# Shaping a nanobody against a Malaciobacter ABM domain

The surface this nanobody covers has two parts: a helical face with exposed hydrophobic side chains, and a neighbouring strand whose backbone is open to hydrogen bonding. Both belong to the target, an ABM domain-containing protein from Malaciobacter.

Target sequence: MKTTVFIFATLHPKKDSFEKVSEIIKSIIDNTRKEVGCIEFNLYEDFEKKKLYLYEQWRDELSITKHFTYDYTLKAIANLKDYQEKETDVIKMKKIK

Starting nanobody: QVQLQESGGGLVQPGGSLRLSCSASGSIYKIYLMGWYRQALGKQRELVANIADDGTAKYIDSVKGRFTISRDNAKNMVYLQMNSLKPEDTAVYFCNAFITDRPDSNRFHFYWGQGTQVTVSS

A model of the two together, with the target as the first chain:
């Protein structure tokens, strides 16, 4: 039985780039959710700290690798480079309960 | 820690060729994806080509038929063969990789190199 994969990602916008980083991620949400291997892909904000988070669920690790081969994903990665103070954290998680 | 180092840039005449190399060093278990991006002066960084660990390659339309990406998984190397170069290809070329550092790691990491300049000019 294949085990689904959960991802928690943290984006680190520069001080004046919160909205720009949000816009970039929003631009790929619809396409990402249409990917066969994507179960969940949701963007969240901490509006007090101006941080952005993604909670993701994928059918398997191969689905995640495929996600990073699509043109819209790669364009977003390139566009984010100038607006983040450091690279996105991507953490694989297991569901406990 | 992982470091990406590009090499092979330089000045070339239109119609010429260059081969870029990128080596990944440090704590590396698996490299899922390696790619080449470029950034021309005053422009946003754009994808050029990427290649997955199974050898599947993708290219932007403007370089199809002229550029070839390849990788050597044993050496943690990625290459970009650039033929029929045009002035429009002038840019800093950056290597990018999506990596894990241990077999049991729950973390994925994106790394960028510092870039190598490619200038196509007579």
């Amino acid at each position: 039985m294949k085990t689904t994969v959960f991802i928690f990602a943290t984006l680190h916008p520069k001080k004046d780039s919160f909205e720009k980083v949000s816009e970039i991620i929003k631009s790929i949400i619809d396409n990402t959710r249409k990917e066969v291997g994507c179960i969940e892909f949701n963007l969240y904000e901490d509006f007090e700290k101006k941080k952005l988070y993604l909670y993701e669920q994928w059918r398997d690790e191969l689905s995640i690798t495929k996600h990073f081969t699509y043109d819209y994903t790669l364009k977003a990665i390139a566009n984010l480079k100038d607006y983040q103070e450091k690279e996105t954290d991507v953490i694989k998680m297991k569901k406990i309960k | 820690q992982v470091q990406l180092q590009e090499s092979g840039g330089g000045l070339v005449q239109p119609g010429g060729s260059l081969r870029l190399s990128c080596s990944a060093s440090g704590s590396i278990y698996k490299i899922y994806l390696m790619g080449w991006y470029r950034q021309a002066l005053g422009k946003q960084r754009e994808l050029v080509a990427n290649i997955a660990d199974d050898g599947t390659a993708k290219y932007i339309d403007s370089v199809k038929g002229r550029f070839t990406i390849s990788r050597d998984n044993a050496k943690n190397m990625v290459y970009l063969q650039m033929n029929s170069l045009k002035p429009e290809d002038t840019a800093v070329y950056f290597c990018n990789a999506f990596i894990t550092d241990r077999p049991d790691s729950n973390r994925f990491h994106f790394y960028w190199g510092q870039g190598t300049q490619v200038t196509v000019s007579s």

All structures and binding outcomes here are computed, not measured. Residues are numbered sequentially along each chain, without an antibody numbering scheme.

At the start, the binder's L33 in CDR1 and F98 and F110 in CDR3 gather around target F68 on the helical face. Binder N106 and F108 pair with the strand backbone at target K92 and V90. The binder's framework also takes part, with L47, Y37 and R45 lying against target L74, A78 and K81. Each trial modifies the running best, initially this starting design.

## The helical face and the strand beside it

Is L to V at position 33, with F to Q at position 108, predicted to improve on the running best? No, it is a step backward. Binder L33 rests on target F68, and binder F108 on target I7, V90 and K92. The variant cannot be placed reliably, so lost hydrophobic packing is only a plausible cause.

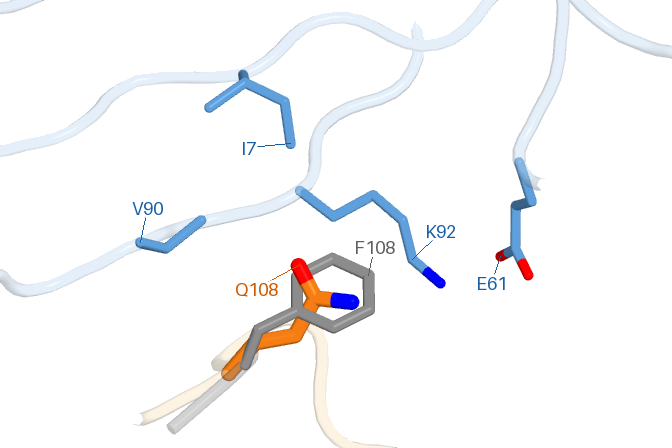
F to Q at position 108, with the old side chain gray, the new one orange, and target I7, E61, V90 and K92 blue. Throughout, dashed lines are the polar contacts of just the one model drawn; only those that persist from model to model count as bonds in the text.

What would you expect from F to M at position 110? Expect weaker binding. The binder's ring lies against target F68 and I77, and with methionine no dependable complex emerges. In this setting, a flexible chain may support the interface less well than a rigid ring.

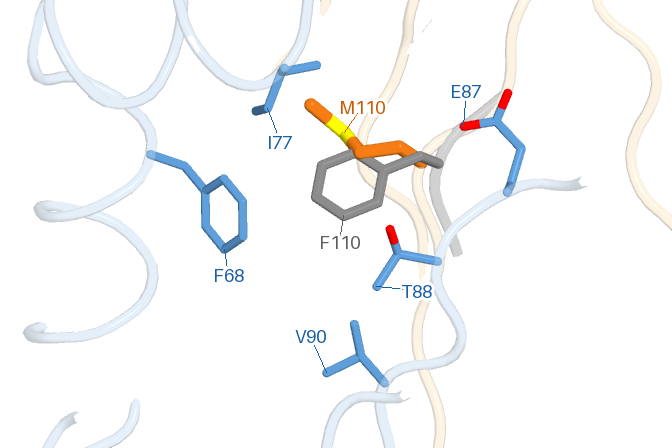
F to M at position 110, beside target F68, I77 and V90.

With L to Q at position 33, F to N at position 108 and F to Y at position 110, does the binder hold on as well as before? No, it is predicted to hold less well. Three hydrophobic side chains that cover target I7, F68, I77 and V90 all become more polar. Burying polar groups without partners is costly, a possible explanation, though the variant's placement is uncertain.

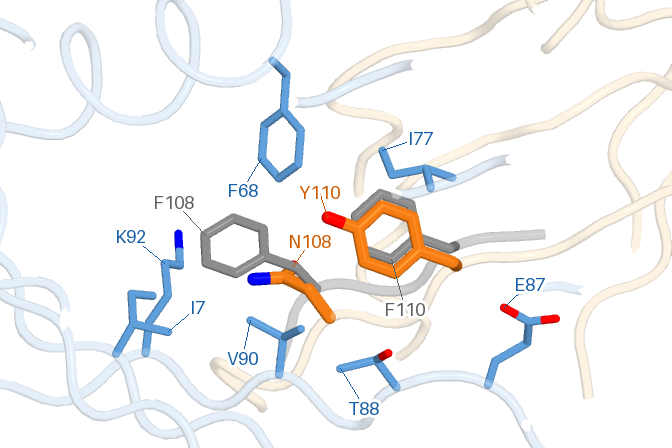
F to Y at position 110 and F to N at position 108, with target I7, F68, I77 and V90.

Is N to M at position 50 a gain, a loss or a wash? A predicted gain. In the binder's CDR2, asparagine only grazes target F68, T69 and L74, whereas methionine settles against T69 and L74. The longer, nonpolar chain probably fills spare room, outweighing the loss of a hydrogen bond from binder K58 to the target T69 backbone. M50 is carried forward.

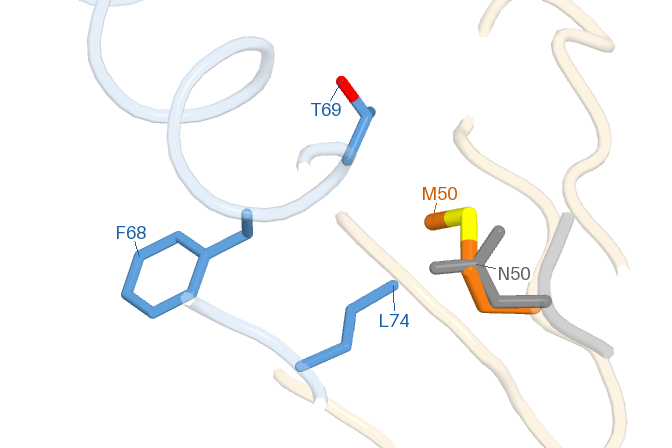
N to M at position 50, near target F68, T69 and L74.

True or false: L to I at position 33, K to Q at position 58 and N to W at position 106 would together outperform the running best. False, they are predicted to underperform badly. Binder L33 and K58 touch target F68 and T69, while binder N106 hydrogen-bonds to the backbone of target K92. Bulky tryptophan might disturb that pairing, but there is no trustworthy structure to single out a cause.

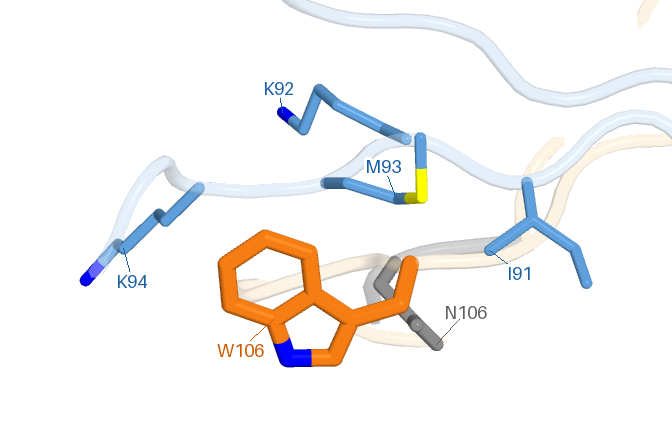
N to W at position 106, alongside target I91, K92, M93 and K94.

Does a variant with L to R at position 33 and F to Y at position 98 bind better or worse than the running best? Worse; predicted binding drops. Binder Y98 still meets target F68, but R33 leaves that ring for target L74. Bringing a charge and a hydroxyl to this hydrophobic patch may be the cost.

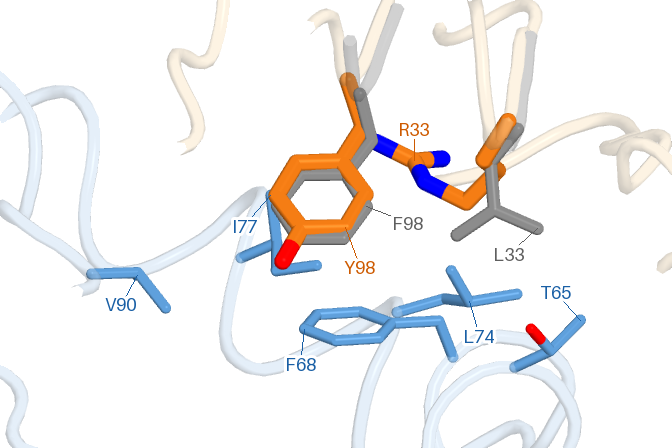
L to R at position 33 and F to Y at position 98, with target T65, F68 and L74.

## CDR3 and the loops around it

Is R to V at position 107 predicted to be an improvement? No, it is a step backward. The binder's arginine lies along target I91, whereas valine only brushes target V90. Arginine's long hydrocarbon stem can provide packing, and valine seems too short to match it.

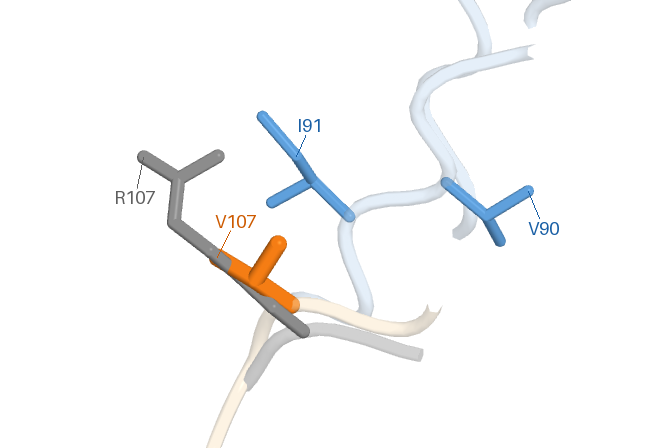
R to V at position 107, next to target V90 and I91.

What would you expect from L to R at position 33, F to W at position 98, S to G at position 105 and F to G at position 110? Expect much weaker binding. All three binder side chains around target F68 change, and no convincing bound arrangement remains. Glycine removes the ring that also covers target I77, and two new glycines may loosen CDR3.

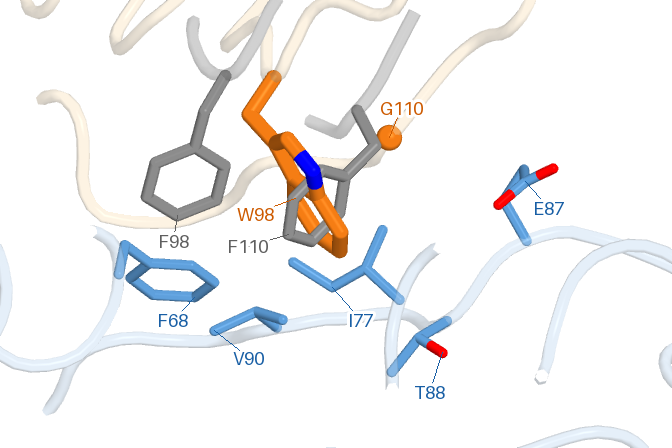
F to G at position 110 and F to W at position 98, with target F68, I77 and V90.

After F to I at position 110, does the binder hold the target as well as before? No, its predicted hold is far weaker. The packing on target F68 and I77 gives way to an uncertain fit. Isoleucine is hydrophobic too, but it branches close to the backbone, which suggests that shape and reach matter here.

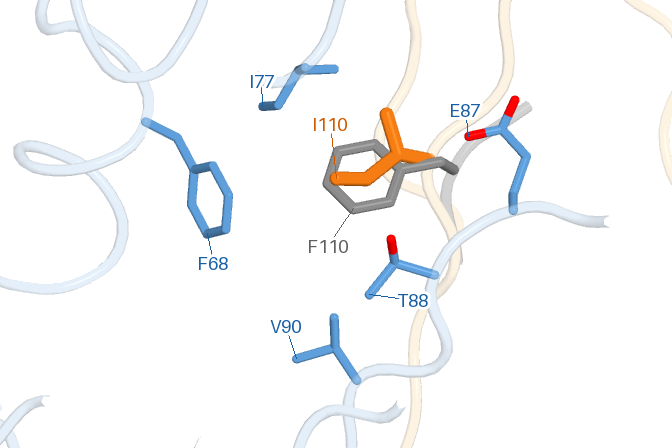
F to I at position 110, facing target F68, I77 and V90.

Take L to V at position 33, R to G at position 102 and F to Y at position 108: gain, loss or wash? A computed gain. Binder Y108 keeps the ring's packing and the backbone pairing with target V90, and adds a hydrogen bond to target E61. Binder V33 only skims target T65 and F68, and position 102 has no lasting contact before or after. Elsewhere, binder Y32 bonds to target E61 and binder K58 regains the target T69 backbone, while binder N106 loses one bond to target K92.

All three replacements are kept. V33 also appears in the unsuccessful pairing with Q108, so the aromatic ring at 108 is a plausible difference, although G102 may contribute.

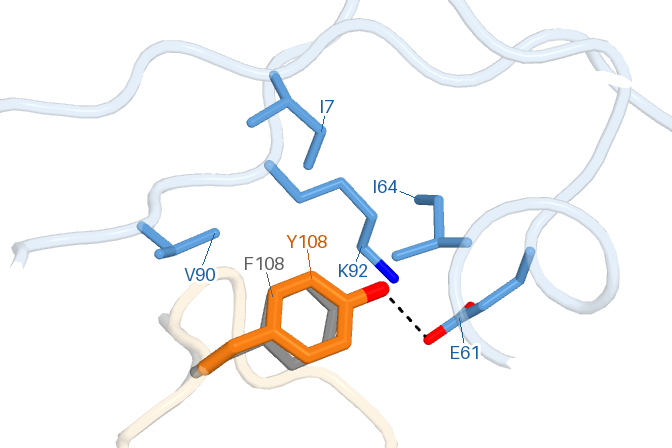
F to Y at position 108, among target I7, E61, I64, V90 and K92.

True or false: Y to Q at position 32, A to T at position 57, K to R at position 58 and F to M at position 110 would outperform the running best. True, by prediction, and all four are carried forward. Binder position 32 trades its bond to target E61 for packing on target T65, and position 57 stays without steady contact. Binder R58 keeps the bond to the target T69 backbone and leans on target D71. At binder position 110, packing shifts from target F68 and V90 to F68 and I77. Binder S105 also gains a hydrogen bond to target K92, and binder Y108 reaches target I64.

The same methionine is unfavorable alone in the starting design. Either its new surroundings suit it better, or the other replacements cover its cost.

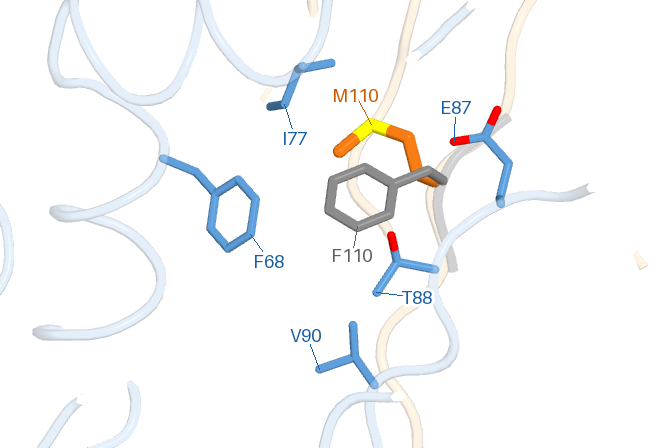
F to M at position 110, with target F68, I77, E87 and V90.

With Y to P at position 108, does the nanobody bind the target better or worse than the running best? Far worse; predicted binding falls sharply. Proline touches only target V90, giving up target I7, I64, K92 and E61. It also lacks the backbone NH used in strand pairing, and the backbone bond to target V90 disappears. Binder V33 and R107 lose target F68 and I91, suggesting that the disruption spreads.

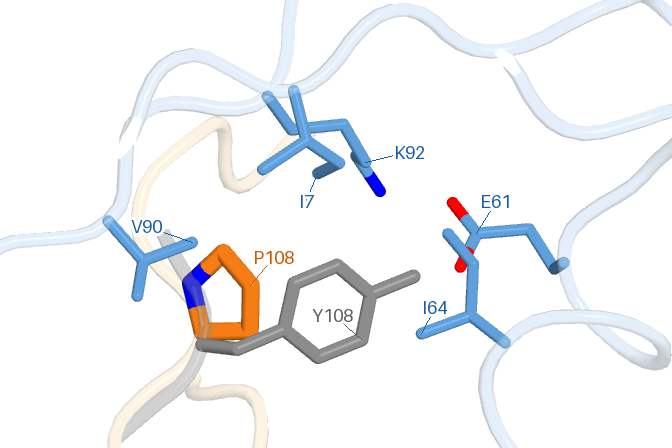
Y to P at position 108, among target I7, E61, I64, V90 and K92.

Are R to N at position 58, F to S at position 98 and Y to F at position 108 predicted to improve the running best? No, they are a large step backward. No reliable complex is found. Serine probably leaves a gap where binder F98 meets target I64 and F68, but the binder's hydrogen bonds to target T69 and E61 are also at stake.

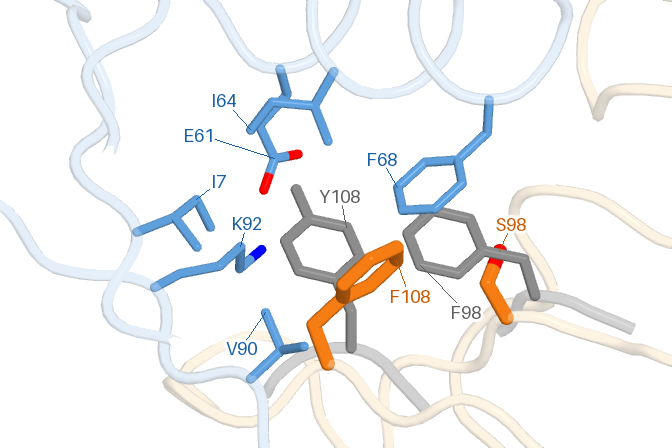
Y to F at position 108 and F to S at position 98, with target E61, I64, F68 and V90.

## The rim and the core of the interface

What would you expect from D to E at position 53 and I to L at position 99? Expect stronger binding, probably. Binder D53 has only a glancing contact with target T65, neither new residue touches the target steadily, and binder Y108 loses target I7. The contacts do not explain this gain. Both replacements join the running best.

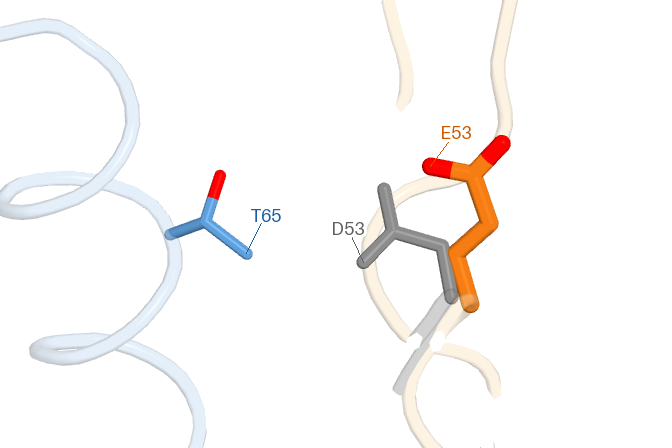
D to E at position 53, shown with target T65.

With A to L at position 52, R to L at position 107, Y to F at position 108 and M to W at position 110, does the binder hold on as well? No, its modelled hold is much weaker. Binder L52 gains packing on target T65 and T69, and binder W110 still covers target F68 and I77. However, binder position 107 moves from target I91 to D89, and position 108 stops packing against target I64 and V90. Other contacts come and go, so the larger side chains may shift the overall fit.

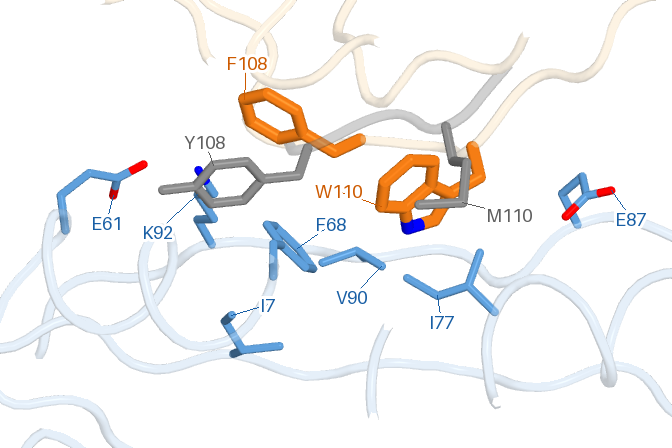
Y to F at position 108 and M to W at position 110, with target F68, I77, V90 and K92.

Are V to L at position 33, R to K at position 58 and Y to F at position 108 a gain, a loss or a wash? A large predicted loss. Binder L33 still meets target F68, and binder K58 even forms a salt bridge with target D71. Binder F108 touches target I7 in place of I64, and binder Q44 loses its hydrogen bond to target Y83. These modest changes hardly account for so large a drop.

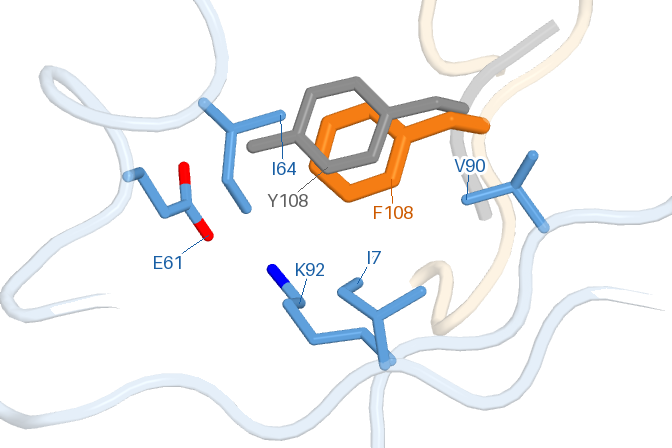
Y to F at position 108, beside target I7, E61, I64, V90 and K92.

True or false: V to E at position 33, F to W at position 98 and N to A at position 106 would outperform the running best. False, they are predicted to fall far short. Binder V33 and F98 flank target F68, and binder N106 pairs with target K92. A charge and a larger ring may fit poorly around target F68, though the variant's binding geometry is unresolved.

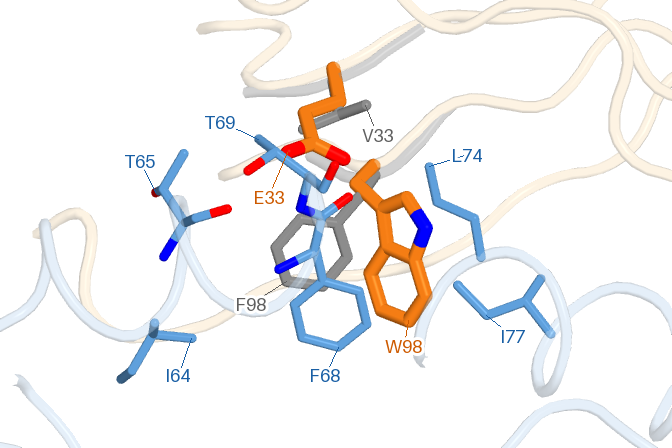
F to W at position 98 and V to E at position 33, overlaid on the earlier design's pose near target I64, T65, F68 and L74.

Does a variant with V to N at position 33, R to F at position 58 and N to L at position 106 bind the target better or worse than the running best? Much worse, according to the prediction, which cannot settle on a placement. Binder N33 would bring a polar group to target F68, and the F58 side chain cannot hydrogen-bond to the target T69 backbone. Either could matter, as could the leucine opposite target K92.

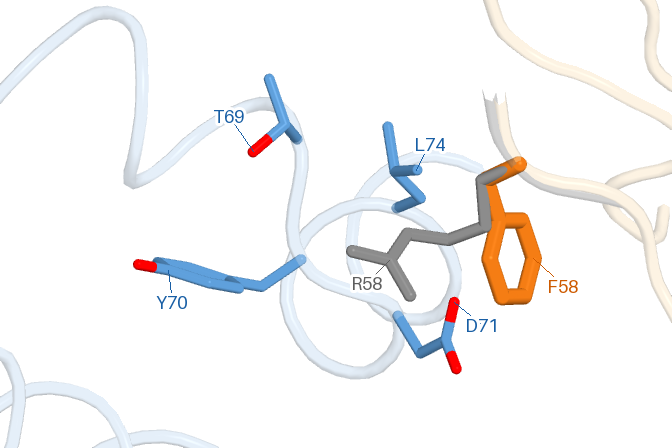
R to F at position 58, overlaid on the earlier design's pose near target T69, Y70, D71 and L74.

Are Q to S at position 32, M to L at position 50, F to Y at position 98 and R to W at position 107 predicted to be an improvement? No, they are a large step backward. Binder L50, Y98 and W107 keep their predecessors' partners, and binder K30 gains a salt bridge to target E61. Yet binder S32 scarcely reaches target T65, and binder R58 loses target D71. The contacts explain little of the drop, although both trials containing Y98 fare poorly.

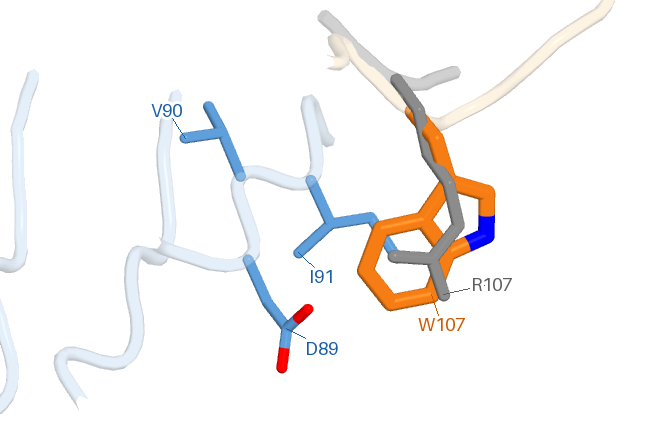
R to W at position 107, alongside target D89, V90 and I91.

## The whole interface

The best design overall is the one completed by E53 and L99: QVQLQESGGGLVQPGGSLRLSCSASGSIYKIQVMGWYRQALGKQRELVAMIAEDGTTRYIDSVKGRFTISRDNAKNMVYLQMNSLKPEDTAVYFCNAFLTDGPDSNRYHMYWGQGTQVTVSS

It also carries Q32, V33, M50, T57, R58, G102, Y108 and M110. Its interface is modelled with confidence, and it is predicted to bind far better than the starting nanobody.

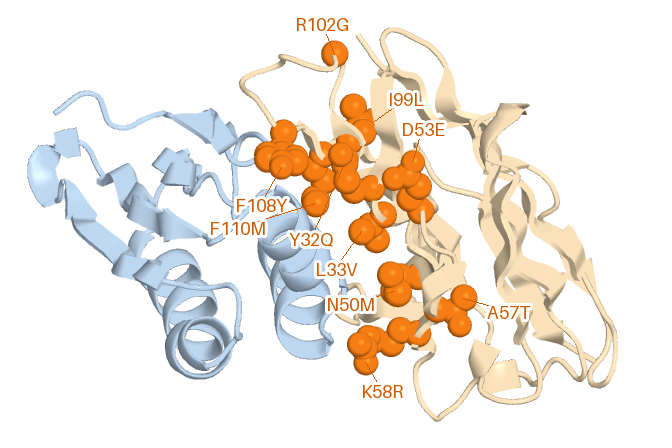
The final complex, with the target pale blue, the binder pale orange, and side chains that differ from the start as orange spheres.

On the helical face, the predictions favor well-fitted nonpolar side chains: binder V33, F98 and M110 around target F68, and binder M50 on target T69 and L74. M50 is the only gain isolated by a single replacement. Position 110 accepts phenylalanine or methionine, depending on context. Nearby, the favored design has binder R58 bonding to the target T69 backbone, while framework Y37, R45, L47 and W112, never varied, cover the target helix from L74 to K81.

Along the strand, the predictions favor backbone pairing through binder positions 106 and 108, a long side chain such as arginine at 107, and an aromatic ring at 108. Tyrosine appears preferable there, although it is never compared with phenylalanine in isolation and its bond to target E61 is absent from the final interface.

The predictions most directly disfavor proline at binder position 108, isoleucine at 110 and valine at 107. Combined replacements also argue, less directly, against polar or charged residues at 33, nonaromatic amides at 108, and giving up F98 or N106.